The target is the Na+-translocating membrane potential-generating system MpsC domain-containing protein from Pleurocapsales.

Target sequence: MNKKVIRTKEIENLLSQKIRDAYQDRLEHKLDKVSYKLFDHTLVVMLEGITTSPEKVLRNNDRIYLANQVREVIDNVMQSQIQEIIEEVFDIKVVDFLSDTTIDNNLTGAIAIFEFKPNSI

Starting nanobody, numbered sequentially along the chain: QVQLVESGGGLVRTGGSLRLSCAASGSLSLIFSMKWYRQAPGLQREWIATIIGEENIYYASSVEGRFTGSRENEETVYLYLNNLEPEDTAVYYCEVLDVLRSKRYWGQGTQVTVSS

Folding the sequences together gives this model.
Amino acid sequence: MNKKVIRTKEIENLLSQKIRDAYQDRLEHKLDKVSYKLFDHTLVVMLEGITTSPEKVLRNNDRIYLANQVREVIDNVMQSQIQEIIEEVFDIKVVDFLSDTTIDNNLTGAIAIFEFKPNSI
Amino acid sequence: QVQLVESGGGLVRTGGSLRLSCAASGSLSLIFSMKWYRQAPGLQREWIATIIGEENIYYASSVEGRFTGSRENEETVYLYLNNLEPEDTAVYYCEVLDVLRSKRYWGQGTQVTVSS
Repeated sequence: MNKKVIRTKEIENLLSQKIRDAYQDRLEHKLDKVSYKLFDHTLVVMLEGITTSPEKVLRNNDRIYLANQVREVIDNVMQSQIQEIIEEVFDIKVVDFLSDTTIDNNLTGAIAIFEFKPNSI
Repeated sequence: QVQLVESGGGLVRTGGSLRLSCAASGSLSLIFSMKWYRQAPGLQREWIATIIGEENIYYASSVEGRFTGSRENEETVYLYLNNLEPEDTAVYYCEVLDVLRSKRYWGQGTQVTVSS
């Protein structure tokens, strides 16, 4: 029996590179790390190093509320990009996508719910 | 220069079983997802199963519990068709996505015919 290993690490690297490229292209920002875990119908994606330079300026000058509003806009804009990337790399439709950012930990967490149960009609 | 070849189809009686296989060859760069579809005469192509990575296999409700997929390696998948019914008569296709090239490839199909 051939137990040829699927190149899961290479898929993870591809997902990471595409998400990093999206942040670089849209925000001129470099993420520190992208990681994921797939279980059942759910993909969890973790993004480390998400705080942009303008956000740091706002927070360092005690403009926390404004920085939070900027973060909300960034997360909304990037949500559709990340979802499209996931659908491309995994070749599966995402029916729900949830994300939120923990600024103190410089971390965005996202959950993608796959549609491969056949409500395809 | 990529080829997908389905095989294992044939004529079986209701309640019978078949094993289909799909083998990809050629200059594919990175494959993660392989899928099975079928098309009965006069109908649209119907998704049957998706195999993602090593162990994630998902089925259409019309075949869940009767069909079982497995993956031997990056380039080869099987679909075990059990408890076949006449409604399962169709040409069965596999599809692969070369994710680095963003290109999909289809096989020529293998005919499954289930007689009453």

All structures and changes in binding described here are computed predictions, not measurements.

## Step 1: Positions 32, 97 and 104

What happens when the nanobody takes Phe32→Glu in CDR1, with Leu97→Asp and Arg104→Leu in CDR3?

It comes out far behind in the prediction, so the starting design remains the template, the best so far. No reliable pose emerges. Phe32 had rested against the target's Ile6, Ile11 and Phe90, while Leu97 touched target Asp91 and Arg104 formed a salt bridge with it. Acids facing a hydrophobic patch and another acid are plausible liabilities.

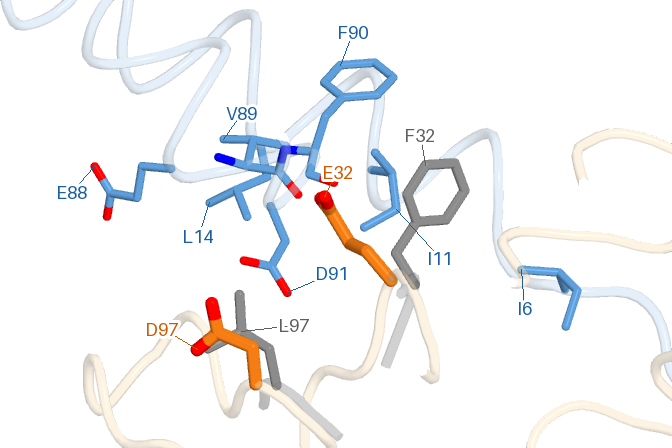
Phe32→Glu and Leu97→Asp are overlaid on the earlier pose, with old side chains gray, new ones orange and target residues, including Phe90 and Asp91, blue. The close-ups each come from a single predicted structure, whose polar contacts are dashed; the text counts only contacts that most of the models share.

## Step 2: Positions 32, 56 and 102

How does the design fare with Phe32→Tyr, Asn56→His and Ser102→Lys, one edit in each CDR?

This variant comes out ahead in the prediction and becomes the template. Tyr32 keeps phenylalanine's hydrophobic partners and also reaches target Thr8. His56 lies against target Leu38, as asparagine did. Lys102 turns a glancing contact with target Glu88 into a salt bridge, despite the like charge of target Lys18 nearby. The extended ring and the charge pair may both help, but neither is tested alone.

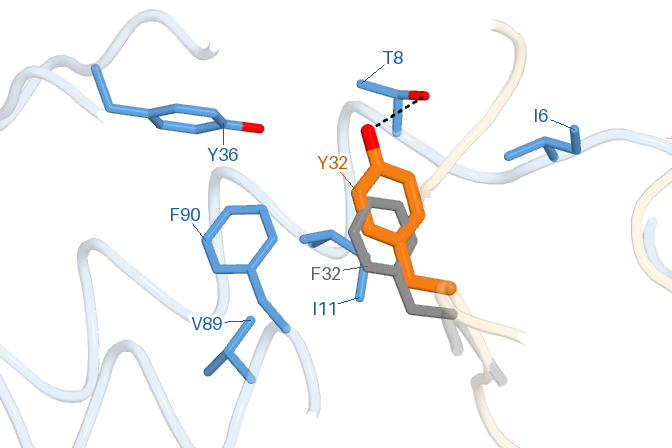
Phe32→Tyr is shown with the target's Ile6, Thr8, Ile11 and Phe90.

## Step 3: Positions 33 and 52

What follows from Ser33→Asn in CDR1 and Ile52→Leu in CDR2?

The pair comes out ahead in the prediction, and both edits join the template. Serine hydrogen-bonded to the backbone of target Phe90; asparagine's longer amide reaches the backbone of Asp91 too. Leu52 stays against target Phe90 and trades Phe116 for Ile92. A closer polar fit with hydrophobic contact preserved could explain the gain.

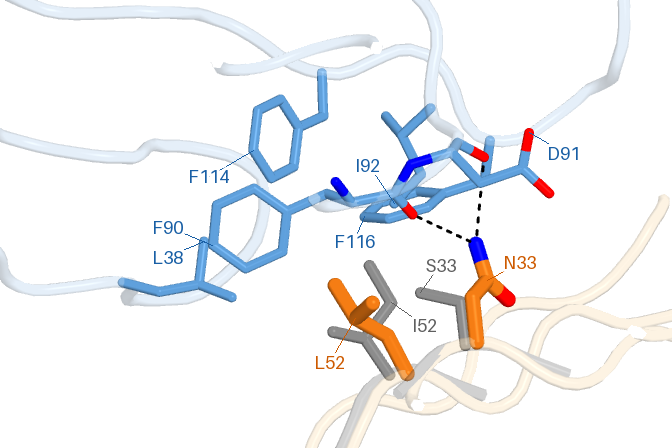
Ile52→Leu and Ser33→Asn appear beside the target's Phe90, Asp91, Ile92 and Phe116.

## Step 4: Positions 33, 100 and 104

Where does Asn33→Trp, with Leu100→Arg and Arg104→Tyr in CDR3, leave the design?

It lands far behind in the prediction, with no dependable pose, and the template stands. The edits remove Asn33's backbone-binding amide, the leucine against target Leu14 and the charge paired with target Asp91. Any of these losses could matter, as could tryptophan's bulk.

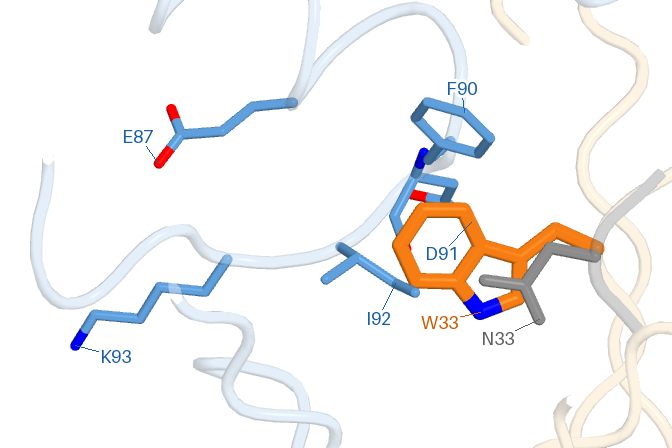
Asn33→Trp is superimposed on the earlier pose near the target's Phe90, Asp91 and Ile92.

## Step 5: Positions 29 and 33

What do Ser29→Tyr and Asn33→Lys do in CDR1?

They put the design far behind in the prediction and are dropped. Ser29 had hydrogen-bonded through its backbone to target Arg7, and Asn33 to the target backbone at Phe90 and Asp91. Lysine might seem suited to that aspartate, but its length may spoil the backbone fit. The pose is too uncertain to check.

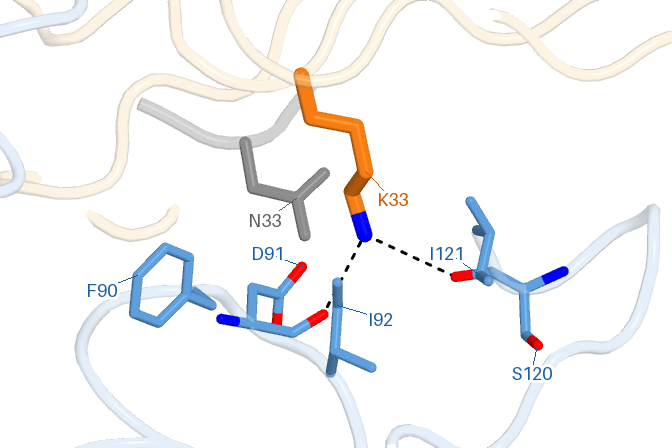
Asn33→Lys is drawn with the target's Phe90, Asp91 and Ile92.

## Step 6: Positions 30 and 54

What is the effect of Leu30→Ile in CDR1 and Glu54→Asp in CDR2?

The variant comes out far behind in the prediction, leaving the template unchanged. Leu30 had nestled against the target's Arg7, Glu10 and Ile11, and Glu54 against its Ile6. Both edits keep the chemical class, so branching or reach may matter, though there is no trustworthy pose to show how.

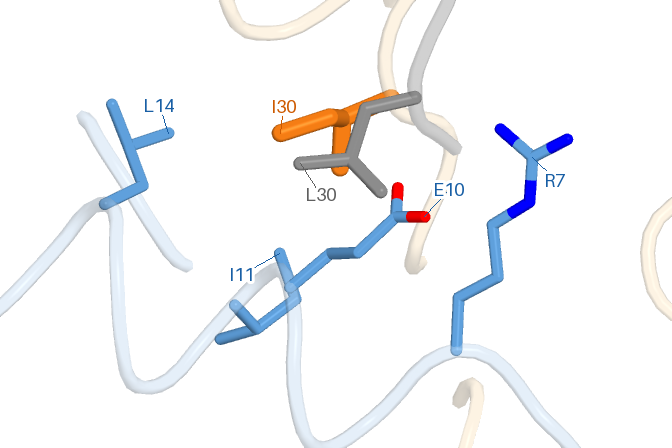
Leu30→Ile is shown with the target's Arg7, Glu10, Ile11 and Leu14.

## Step 7: Positions 32 and 104

How do Tyr32→Arg and Arg104→Thr compare with the template?

In the prediction they come out far behind, and neither is kept. The variant cannot be placed with confidence. A charge replaces the ring that covered the target's Ile6, Ile11 and Phe90, and threonine cannot form a salt bridge with its Asp91. Either could be costly.

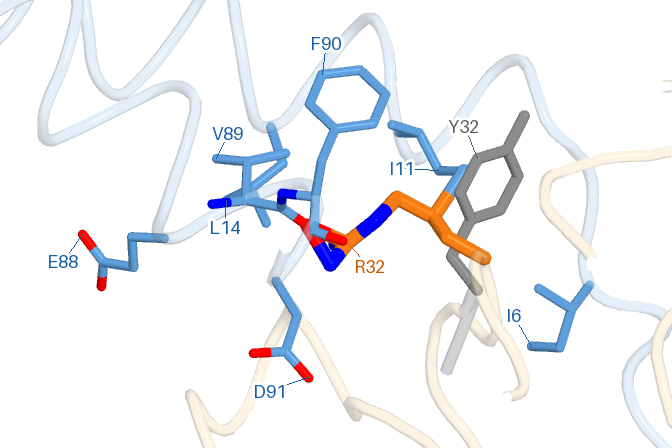
Tyr32→Arg appears with the target's Ile6, Ile11 and Phe90.

## Step 8: Positions 58 and 101

What happens with Tyr58→Gly in CDR2 and Arg101→Lys in CDR3?

The design comes out ahead in the prediction and becomes the template. Tyr58 had touched the target's Asp40, His41 and Phe116 and hydrogen-bonded to the Asp40 backbone; glycine merely grazes Phe116. However, binder His56 now bonds to that backbone, and binder Val99 meets the target's Leu14 and Val89. Neither residue at 101 holds a steady contact. Removing the ring may let the loops settle differently, but the edits are not tested separately.

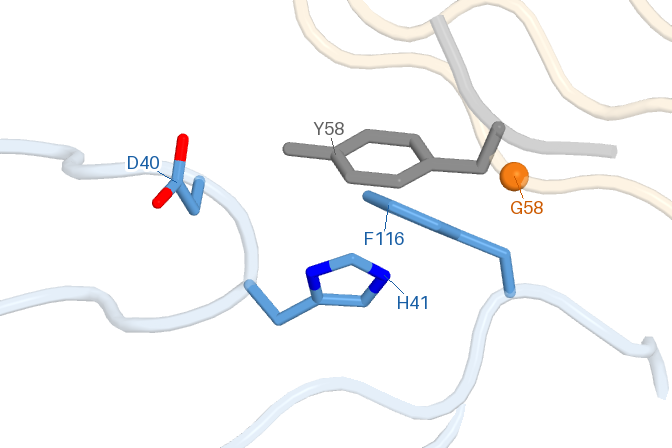
Tyr58→Gly is shown beside the target's Asp40, His41 and Phe116.

## Step 9: Positions 31, 58 and 97

What comes of Ile31→Asp, Gly58→Glu and Leu97→Lys, spread across the three CDRs?

Together they fall far behind in the prediction and are discarded. Ile31 had only brushed target Arg7, and Gly58 target Phe116, while Leu97 lay against target Asp91. The new charges at 31 and 97 look complementary, yet no reliable pose results. The old contacts do not single out a cause.

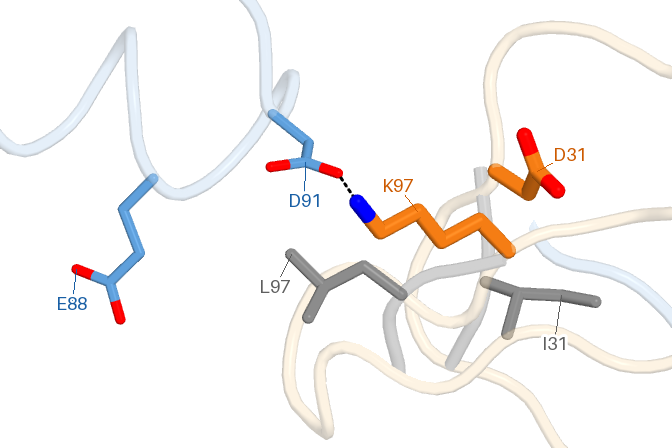
Leu97→Lys and Ile31→Asp are drawn with the target's Glu88 and Asp91.

## Step 10: Positions 32 and 33

How does the design respond to Tyr32→Phe and Asn33→Ile in CDR1?

It comes out far behind in the prediction, its pose unresolved, and the template holds. In the template, Tyr32 hydrogen-bonds to target Thr8, and Asn33 to the target backbone at Phe90 and Asp91. Neither new side chain can do so, suggesting that this partly hydrophobic site also needs polar partners.

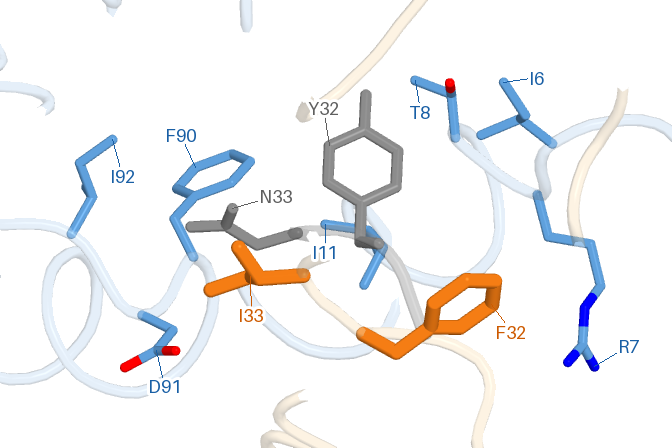
Tyr32→Phe and Asn33→Ile are overlaid on the earlier pose by the target's Thr8, Phe90 and Asp91.

## Step 11: Positions 54 and 58

What do Glu54→Asp and Gly58→Tyr do in CDR2?

They leave the variant far behind in the prediction and are not carried forward. Tyr58 regains its bond to the backbone of target Asp40, but the shorter Asp54 loses target Ile6. Binder Tyr32 also loses Ile6 and its bond to Thr8, and binder Asn33 its bond to Asp91. These losses appear to outweigh the restored contacts.

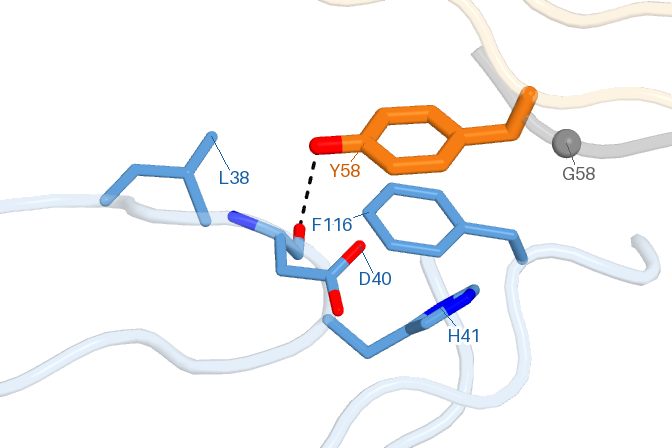
Gly58→Tyr is shown with the target's Leu38, Asp40, His41 and Phe116.

## Step 12: Positions 30 and 57

Where do Leu30→Asn in CDR1 and Ile57→Lys in CDR2 lead?

The result is far behind in the prediction, so the template stays. Asn30 only skims target Ile11, giving up leucine's contacts with Arg7 and Glu10, and binder Ser29 and Tyr32 lose their hydrogen bonds. Position 57 grazes target Phe116 either way, making the loss of hydrophobic leucine the likelier cause.

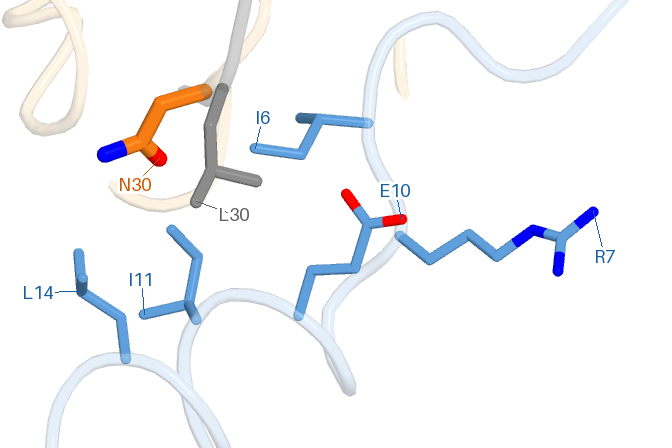
Leu30→Asn appears beside the target's Arg7, Glu10 and Ile11.

## Step 13: Positions 30, 32 and 57

What results from combining Leu30→Phe, Tyr32→Arg and Ile57→Phe?

The combination comes out far behind in the prediction and is set aside. Phe30, although larger than leucine, scarcely reaches target Ile11. Arg32 retains the target's Ile11 and Phe90 but loses Ile6 and Thr8, while position 57 remains marginal. Binder Glu54 and Arg71 also leave Ile6, suggesting that a poor CDR1 fit spreads to neighbouring residues.

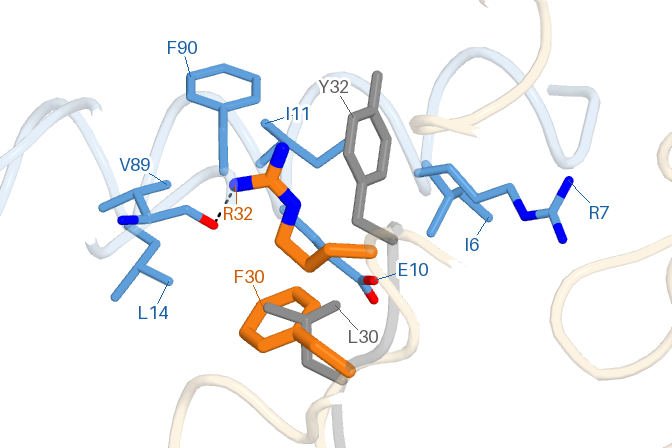
Tyr32→Arg and Leu30→Phe are drawn with the target's Ile6, Arg7, Ile11 and Phe90.

## Step 14: Positions 29 and 33

How do Ser29→Gly and Asn33→His fare?

They finish far behind in the prediction, and the template is retained. Gly29 loses the backbone bond to target Arg7. His33 bonds to the target backbone at Val89 instead of Phe90 and Asp91. Binder Ile31 gains contacts along the target helix while Leu30 and Tyr32 lose some, so glycine's flexibility or histidine's bulk may reseat the loop.

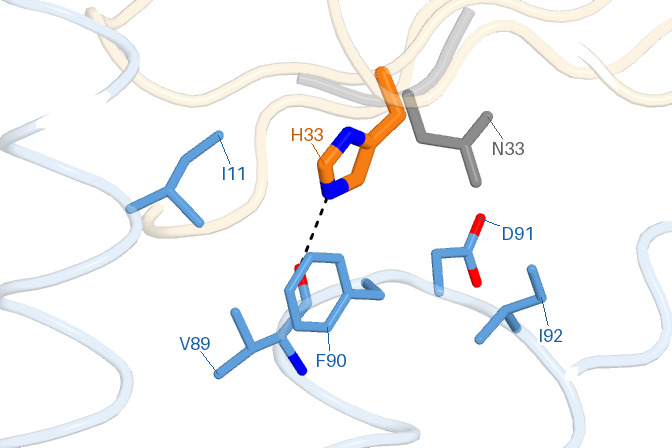
Asn33→His is shown near the target's Val89, Phe90 and Asp91.

## Step 15: Positions 29, 32 and 104

What is the effect of Ser29→Thr, Tyr32→His and Arg104→Gly?

This variant comes out far behind in the prediction and is not kept. Thr29 preserves the backbone bond to target Arg7. The smaller His32 ring keeps the target's Ile11 and Phe90 but misses Ile6 and Thr8, and Gly104 forfeits the salt bridge to target Asp91. The latter two edits seem the more probable causes.

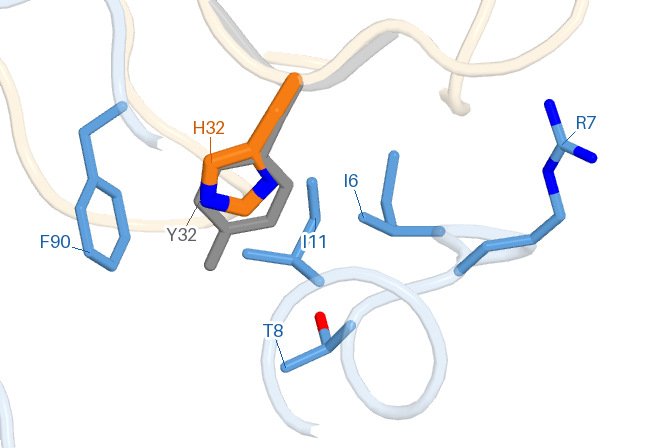
Tyr32→His appears with the target's Ile6, Thr8, Ile11 and Phe90.

## Step 16: Positions 33 and 58

What happens when Asn33→Ile accompanies Gly58→Tyr?

The design ends far behind in the prediction, and the template stands. Ile33 touches target Phe90 but cannot make asparagine's bonds to the backbone. The pose moves: Tyr58 spreads over the target's Asp40, His41, Phe114 and Phe116, while binder Ser29 and Leu30 let go of target Arg7. Broader CDR2 contact apparently cannot repay the losses in CDR1.

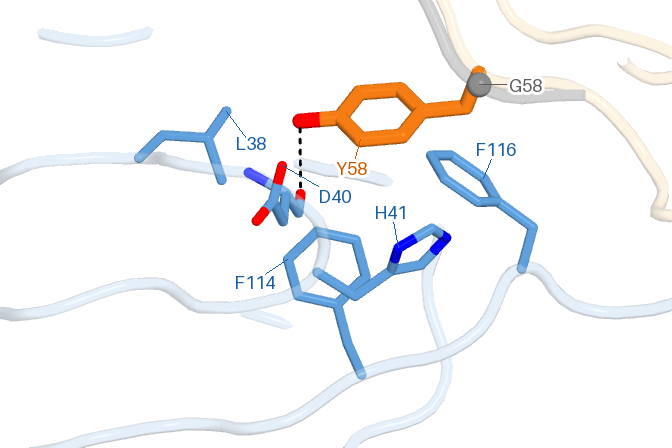
Gly58→Tyr is shown by the target's Asp40, His41, Phe114 and Phe116, with the old binder overlaid on the new pose.

## Step 17: Positions 29 and 30

What follows from Ser29→Glu and Leu30→Val in CDR1?

The pair comes out far behind in the prediction and is dropped. Glu29 loses the backbone bond to target Arg7, only brushing it and Glu10. Val30 keeps just target Ile11, and binder Tyr32 parts from the target's Ile6 and Thr8. Valine may be too short, and the new acid may sit poorly near Glu10.

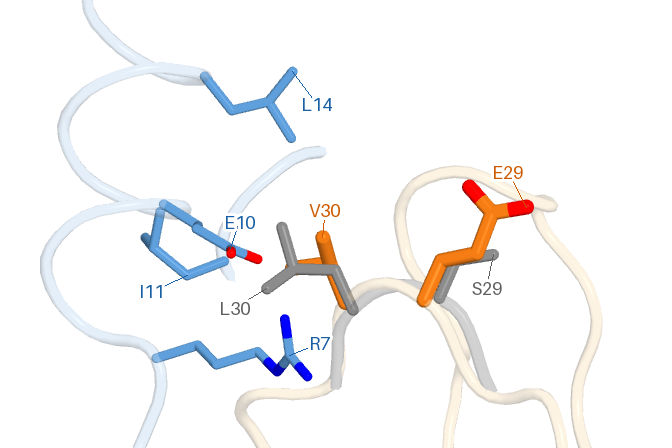
Leu30→Val and Ser29→Glu are drawn with the target's Arg7, Glu10 and Ile11.

## What the target wants

The best design is the template from step 8, far ahead of the start in the prediction and with a confidently modelled interface. It carries Phe32→Tyr, Ser33→Asn, Ile52→Leu, Asn56→His, Tyr58→Gly, Arg101→Lys and Ser102→Lys.

Final sequence: QVQLVESGGGLVRTGGSLRLSCAASGSLSLIYNMKWYRQAPGLQREWIATILGEEHIGYASSVEGRFTGSRENEETVYLYLNNLEPEDTAVYYCEVLDVLKKKRYWGQGTQVTVSS

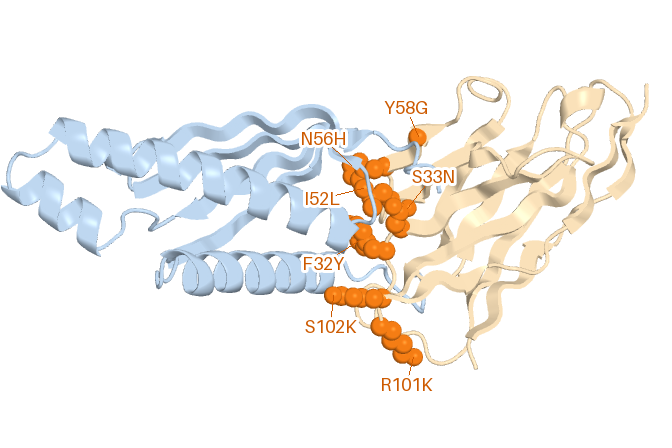
The whole final complex is shown with the target pale blue, the binder pale orange and side chains that differ from the start as orange spheres.

The predictions favor a closely fitted CDR1: Ser29's backbone bonded to target Arg7, leucine at 30 against the target helix, tyrosine at 32 covering the target's Ile6, Ile11 and Phe90 while bonding to Thr8, and a compact amide at 33 for the target backbone at Phe90 and Asp91.

In CDR2 they favor leucine at 52 against the target's phenylalanines, glutamate at 54 reaching its Ile6, and histidine at 56 bonding to its Asp40 backbone, with glycine at 58. In CDR3 they favor hydrophobic residues at 99 and 100 by target Leu14, and positive charges at 102 and 104 for the target's Glu88 and Asp91. The unedited framework adds Trp47 against target Phe116, and Glu74 and Glu75 paired with the target's Arg7 and Lys4.

The predictions argue against replacing Leu30, putting a charge at 32, making 33 bulky or nonpolar, shortening Glu54 or removing Arg104. Because every step combines edits, these single-position preferences remain inferences.